The target is a DUF3253 domain-containing protein from Pseudomonadota: MSDAKLSRVVEAIEAYFARHPDAADSAEGIASWWLAGAGIEARADEVRNALAILAERGTVVARRMPDGRLIYVRGPRRRDMH

The starting binder was this nanobody (VHH): EVQLVESGGGVVQPGGSLRLSCAASGFTLLFFEMSWVRQAPGKGPEWVSSIESFYGDTYYADSVKGRFTISRDNSKNTLYLQMNSLRPEDTALYYCARENLARPGDYIKSSQGTLVTVSS

Predicted structure:
């Protein structure tokens, strides 16, 4: 994945969370529903690369479901981090 | 640049206790699921315990439940494993690991680890 595409996917995920702060989905769901809805074609592995960058920033967190799948949610808001 | 450095291992008798530390640098520990993994001589790696990013839910292998406690101190960027009621089968090299969100199922771990020996 090119650096430009990676940046575009990162920005799209950030924008989606800004509009839908309570949204949650897998990497596959983000690719299929969030990004496709924004006109961005990305595979789940490309989405996971972007999510790793966002996690380094604290912008998203991965939550492990009982079946072992990872679901991504918005990271804590600044007031929640105090 | 991501580094994980374990310490606190040693030799203890059965029933004893140890606290392991894992100092993290190059990333913010709070933002990732962190795990303890152990490897006994001649065996493969065995997951021991995990603590979830931010929310802090904890998970344990059945073999250590009730005896081990994972925790973290975010101000020191350090992960801990409190090990109580140690048994000879807990003898292993212990290392901490960070989840790899780009490649789930892989971990970022140190090359060193800290040795725990439980001997009667």
């Amino acid at each position: 994945m090119s650096d430009a595409k990676l940046s575009r996917v990162v920005e799209a995920i950030e924008a989606y969370f800004a509009r839908h702060p309570d949204a949650a989905d897998s990497a596959e769901g983000i690719a299929s529903w969030w990004l496709a809805g924004a006109g961005i074609e990305a595979r789940a592995d490309e989405v996971r690369n972007a999510l790793a960058i966002l996690a380094e920033r604290g912008t998203v967190v991965a939550r492990r479901m009982p079946d072992g799948r990872l679901i991504y949610v918005r990271g804590p808001r600044r007031r929640d981090m105090h | 640049e991501v580094q994980l450095v374990e310490s606190g291992g040693g030799v203890v008798q059965p029933g004893g206790s140890l606290r392991l530390s894992c100092a993290a640098s190059g990333f913010t520990l709070l933002f990732f699921e962190m795990s303890w993994v152990r490897q006994a001589p001649g065996k493969g790696p065995e997951w021991v315990s995990s603590i979830e990013s931010f929310y802090g839910d904890t998970y344990y292998a059945d073999s250590v439940k009730g005896r081990f406690t994972i925790s973290r101190d975010n101000s020191k960027n350090t992960l801990y494993l409190q090990m109580n009621s140690l048994r000879p089968e807990d003898t292993a090299l212990y290392y901490c690991a960070r989840e790899n969100l780009a490649r789930p199922g892989d971990y970022i771990k140190s090359s060193q680890g800290t040795l725990v020996t439980v001997s009667s």

The site combined a helical stretch of the target, from R48 to R57, with strands carrying V61 to R64 and L70, and with nearby P76 and M81. It offered small nonpolar side chains bordered by charged ones. The nanobody met it with all three binding loops, CDR1, CDR2 and CDR3, and its E33, E52 and R98 formed salt bridges with target R64, R63 and E56, respectively.

Residues are numbered sequentially along each chain, not by an antibody scheme, and every replacement was made in the binder. All structures and outcomes here were computed from models of the interface, not measured.

## Variant 1: F31Y

The CDR1 replacement F31Y was favored by the calculation over the starting design. F31 had rested against target R57, G58 and M81, and Y31 stayed against the first two. Tyrosine keeps the aromatic ring and adds a hydroxyl, which may suit a polar spot beside an arginine, although no new contact explained the gain. This variant became the running best.

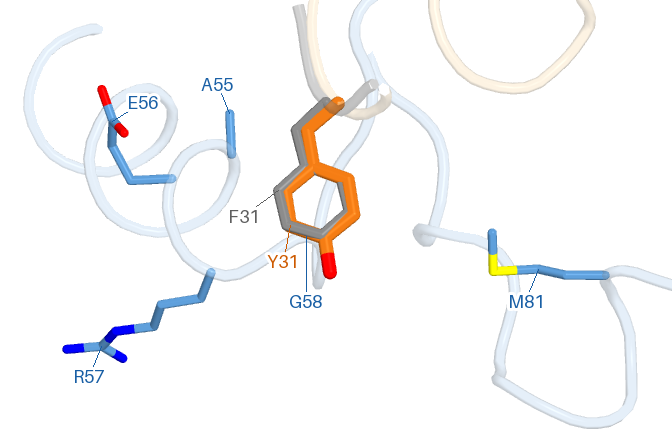
F31Y is shown near target R57, G58 and M81, with the old side chain in gray, the new one in orange and the target's residues in blue. Only one of the repeated predictions is pictured each time, with dashes for its possible hydrogen bonds; only those that persist from model to model count as bonds in the text.

## Variant 2: F54I/P104Q

With F54I/P104Q, the nanobody was predicted to bind more weakly than the running best. In CDR2, F54 had covered target V61, P76 and M81, whereas the smaller I54 no longer reached M81. In CDR3, P104 had lain against target R48 and L70, and the polar Q104 retained only R48. The binder also shifted on the target. Lost nonpolar contact at either position could have been responsible, and neither replacement was kept.

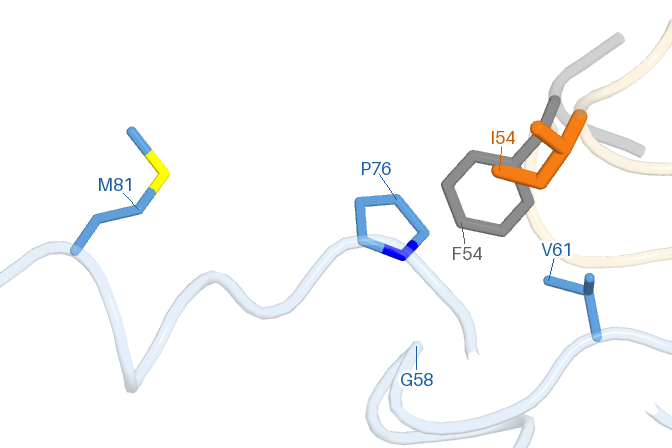
F54I is shown with target V61, P76 and M81.

## Variant 3: F27V/F32I

The calculation strongly disfavored F27V/F32I. Both positions lie in CDR1, where F27 had only grazed target E56, while F32 had sat against target A55 and E56. The variant could not be placed reliably, so its contacts are unknown. Losing the more engaged ring at position 32 seems the likelier cause, but the pair did not separate the two effects.

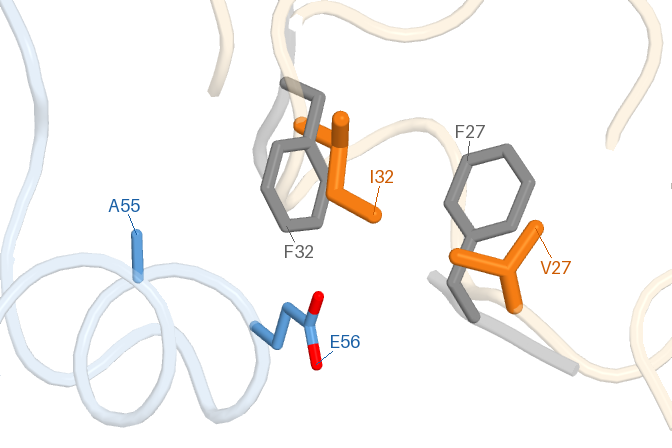
F27V and F32I appear beside target A55 and E56.

## Variant 4: E99R

E99R, in CDR3, was predicted to bind much more weakly. E99 had made only marginal contact with target A62 and R64, yet the variant yielded no trustworthy arrangement of the complex. Charges act beyond direct contact, and turning a negative side chain into a longer, positive one near target R64 may have brought both repulsion and crowding.

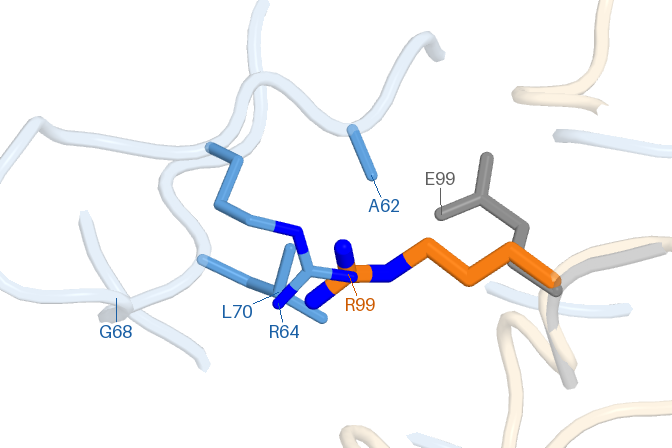
E99R is laid onto the earlier design's pose, near target A62, R64 and L70.

## Variant 5: F32K

F32K was heavily disfavored by the calculation. The ring that had lain on target A55 and E56 was gone, and no dependable binding mode emerged. Lysine might look like a partner for that glutamate, but a flexible, charged chain is a poor substitute for a flat nonpolar face. Covering the helix probably mattered more here than an opposite charge.

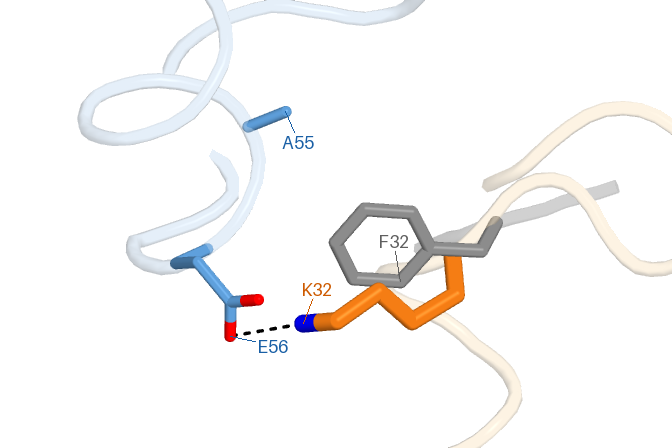
F32K is drawn with target A55 and E56.

## Variant 6: E33Q

Weaker binding was predicted for E33Q, in CDR1. Glutamine has nearly the shape of glutamate but no charge, and the salt bridge to target R64 became a hydrogen bond. The neighboring bridge between binder E52 and target R63 disappeared as well. This suggests that the negative charge helped seat the binder against both arginines, and E33 was retained.

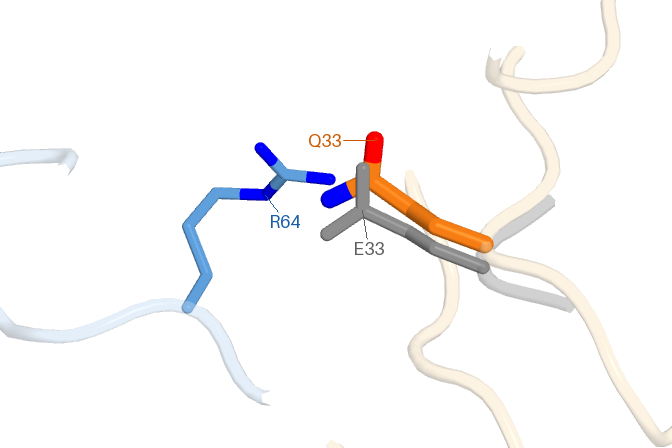
E33Q is shown opposite target R64.

## Variant 7: A102D

The CDR3 replacement A102D was predicted to bind far more weakly. A102 had brushed target R48, N49 and A52 on the helix, and the variant's position on the target was uncertain. Despite the nearby arginine, there may have been too little room, or too little access to water, for a carboxylate in place of a methyl group.

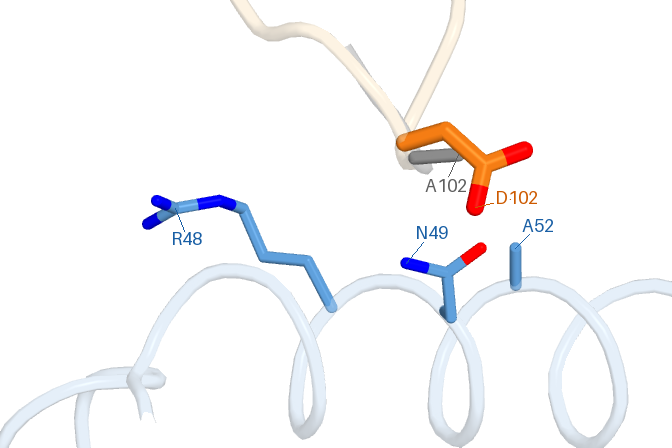
A102D appears with target R48, N49 and A52.

## Variant 8: E33A/P104R

E33A/P104R was disfavored by a wide margin. No reliable complex was modelled, but alanine could not have preserved the salt bridge from E33 to target R64. At position 104, a long, positive side chain replaced the proline that had leaned on target R48 and L70, possibly inviting repulsion from that arginine. Either change could have done the damage.

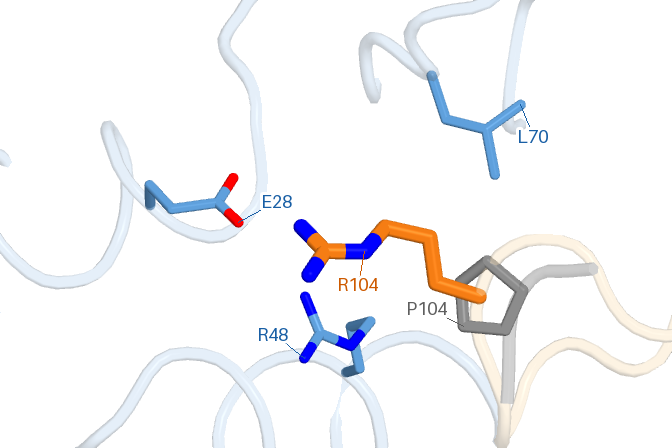
P104R is laid onto the earlier design's pose, with target E28, R48 and L70.

## Variant 9: L101D

For L101D, the calculation predicted much weaker binding. This CDR3 leucine had reached between the target's helix and strand to touch A52 and A62, and the variant found no convincing placement. Burying aspartate there would mean stripping water from a charge that two alanines cannot compensate, a plausible reason for the loss.

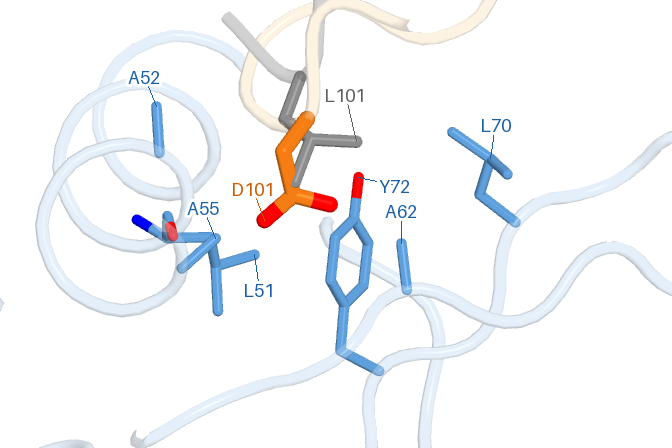
L101D is laid onto the earlier design's pose, among target L51, A52, A55, A62, L70 and Y72.

## Variant 10: F27Y

F27Y left predicted binding essentially unchanged. Like the phenylalanine before it, Y27 only skimmed target E56, so the added hydroxyl apparently had little to gain or disturb at this edge of the interface. The replacement was not carried forward, and the running best still differed from the start by F31Y alone.

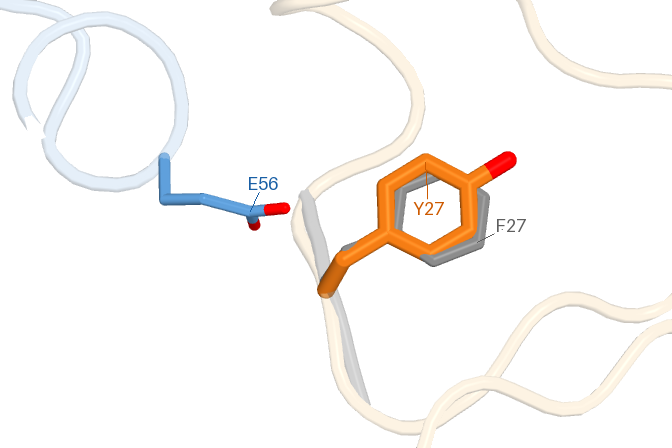
F27Y is shown near target E56.

## Variant 11: L101V

L101V was predicted to bind much more tightly. Where leucine had contacted target A52 and A62, valine nestled against target L51, A52 and A55, all on the helix. Valine is still nonpolar but is shorter and branches closer to the backbone, which may have let CDR3 settle more snugly. Read alongside L101D, this points to a need for both nonpolar character and a compact shape. V101 joined Y31 in the running best.

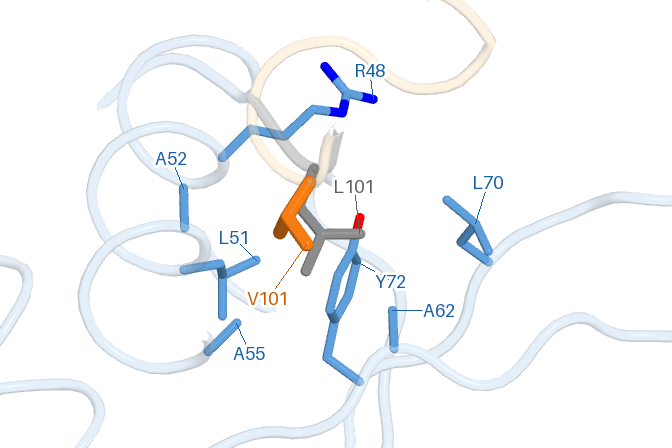
L101V is drawn with surrounding target residues, including L51, A52, A55 and A62.

## Variant 12: F54L/A102G

The pair F54L/A102G was strongly disfavored against the new running best, and its binding mode was left unresolved. Leucine lacks the broad ring that F54 had spread over target V61, P76 and M81. Glycine removed the methyl group that had lightly touched the target's helix, and may also have loosened CDR3. The cost could not be assigned to either replacement alone.

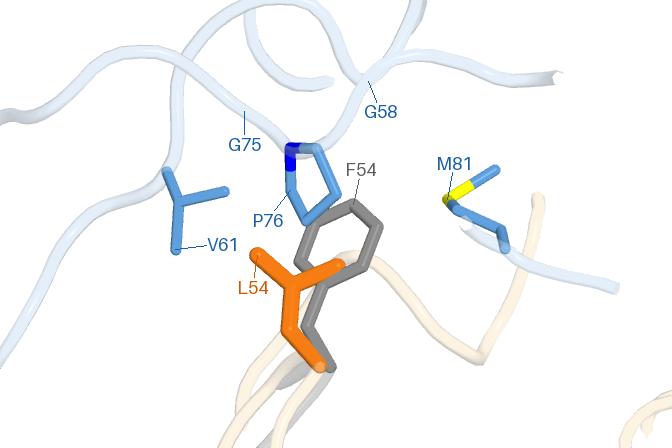
F54L is laid onto the earlier design's pose, beside target V61, P76 and M81.

## Variant 13: Y31H/Y55L

Much weaker binding was predicted for Y31H/Y55L. Y31 had lain along target E56, R57 and G58. H31 instead touched target I53, hydrogen-bonded to target E56 and made a backbone hydrogen bond with target R57. In CDR2, Y55 had rested on target R63, whereas L55 met target A4.

The binder had moved, and its V101 lost contact with target A55. The new hydrogen bonds apparently did not make up for the disrupted fit, which shows why a new contact must be weighed against the whole interface.

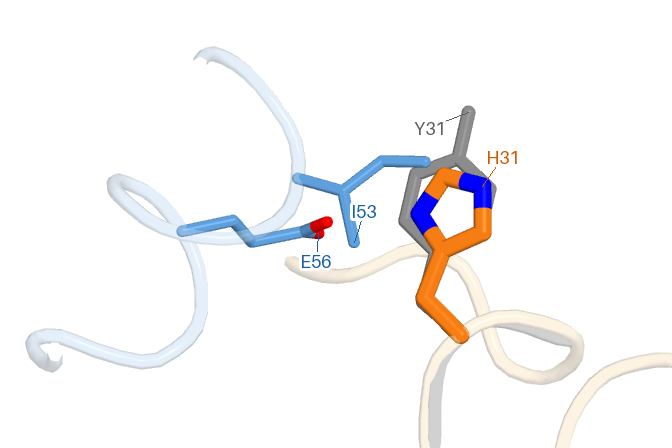
Y31H is shown with target I53 and E56, with the old binder laid onto the new pose.

## Variant 14: F32I/R98Y

The calculation sharply disfavored F32I/R98Y and gave no credible placement for it. Both original residues had engaged target E56: F32 lay against it and target A55, while R98, at the base of CDR3, supplied a salt bridge. Removing the ring and the positive charge together probably undermined the hold on this end of the helix, though their separate shares are unknown.

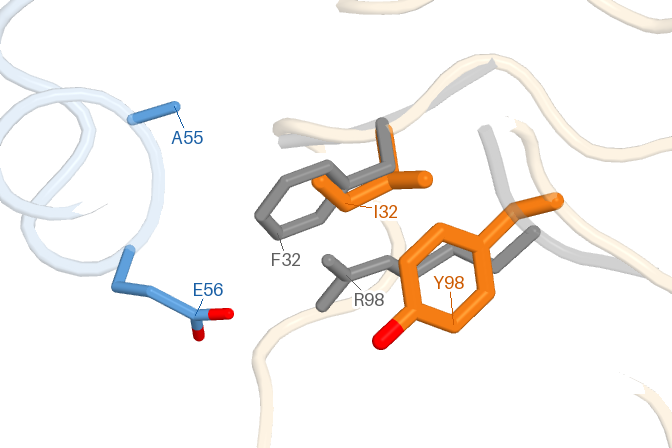
F32I and R98Y are laid onto the earlier design's pose, next to target A55 and E56.

## Variant 15: F54L/E99I

F54L/E99I was predicted to bind far more weakly, with no reliable geometry to inspect. It gave up the aromatic ring over target V61, P76 and M81, along with a glutamate that in the running best only grazed target A62. As with E99R, losing negative charge near the target's arginines may have mattered, but F54L could equally have contributed.

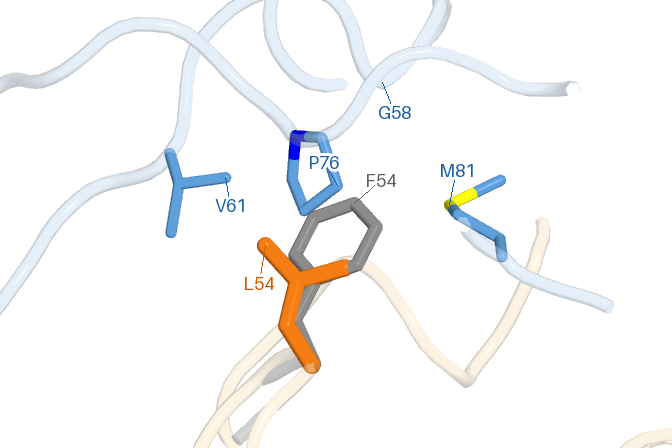
F54L is laid onto the earlier design's pose, with target G58, V61, P76 and M81.

## Variant 16: F27H/Y55W

The calculation favored F27H/Y55W. H27 remained in glancing contact with target E56, as F27 had been. W55 kept the contact that Y55 had made with target R63 and extended onto target V61 and P76. The larger indole ring, spanning the arginine and the adjoining nonpolar patch, is the likelier source of the gain, although it was never tested alone. Both replacements entered the running best.

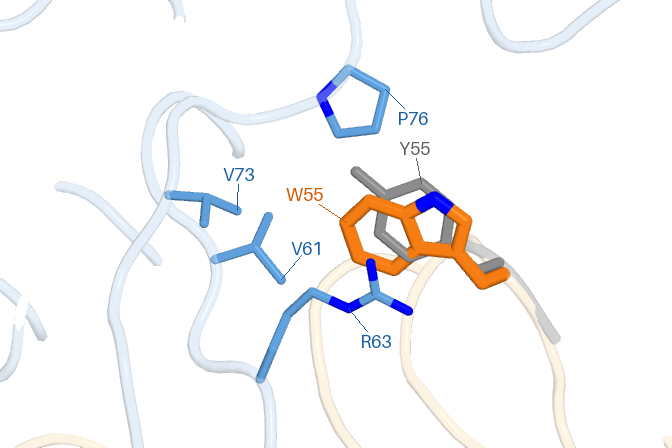
Y55W is shown with target V61, R63, V73 and P76.

## Variant 17: P104A

With P104A, the nanobody was predicted to bind much more weakly. Proline had fitted against target R48 and L70, and alanine scarcely reached either. Proline also restricts the backbone, so the replacement may have cost CDR3 some of its shape as well as its contact surface. P104 was retained.

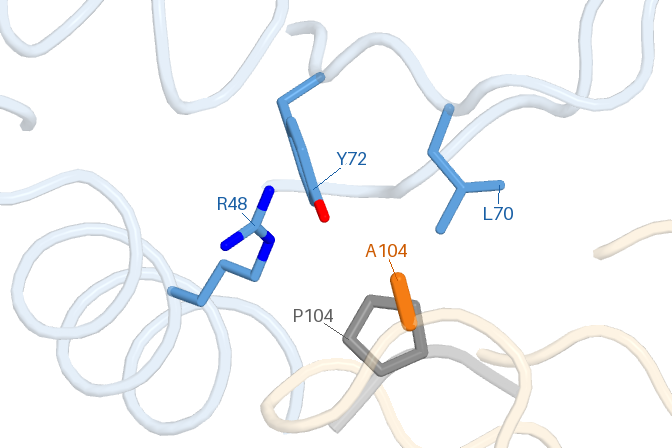
P104A appears with target R48, L70 and Y72.

## The final design and what the target wants

The best design overall was variant 16, which carried F27H/F31Y/Y55W/L101V: EVQLVESGGGVVQPGGSLRLSCAASGHTLLYFEMSWVRQAPGKGPEWVSSIESFWGDTYYADSVKGRFTISRDNSKNTLYLQMNSLRPEDTALYYCARENVARPGDYIKSSQGTLVTVSS

It was predicted to bind much more tightly than the starting design, and its interface was modelled with confidence.

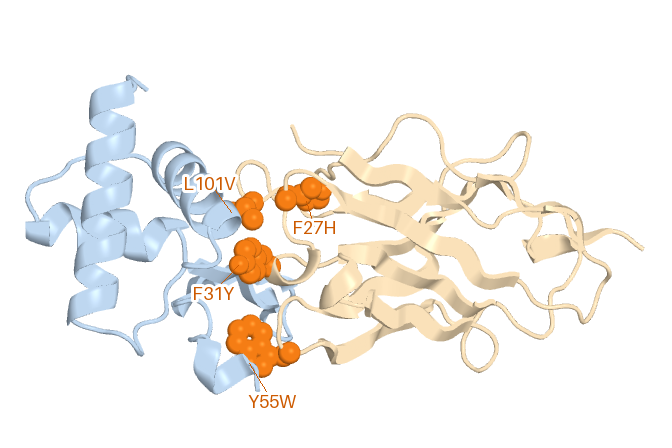
The whole final complex is shown with the target in pale blue, the binder in pale orange and the side chains that differ from the start as orange spheres.

Along the target's helix, the predictions favored a compact nonpolar side chain at binder position 101, with valine fitting against target L51, A52 and A55. They also favored aromatic rings in CDR1: Y31 over target E56 to G58, and F32 over target A55 and E56. In CDR2, the preferred design had large aromatics, with F54 and W55 sharing target V61 and P76, though the evidence at both positions came from paired replacements. Proline was preferred at binder position 104, against target R48 and L70, while position 27 tolerated several rings.

Around this packing, the favored designs kept complementary charges, with binder E33 facing target R64, binder E52 facing target R63 and binder R98 facing target E56. Of these, only E33 was tested on its own.

The predictions argued against putting charge into the binder's nonpolar positions along the helix, as in F32K, L101D and A102D, even where an opposite charge lay nearby. They also argued against neutralizing E33, reversing the charge of E99 or trimming P104, and every variant that traded a ring at binder position 32, 54 or 55 for an aliphatic side chain was disfavored.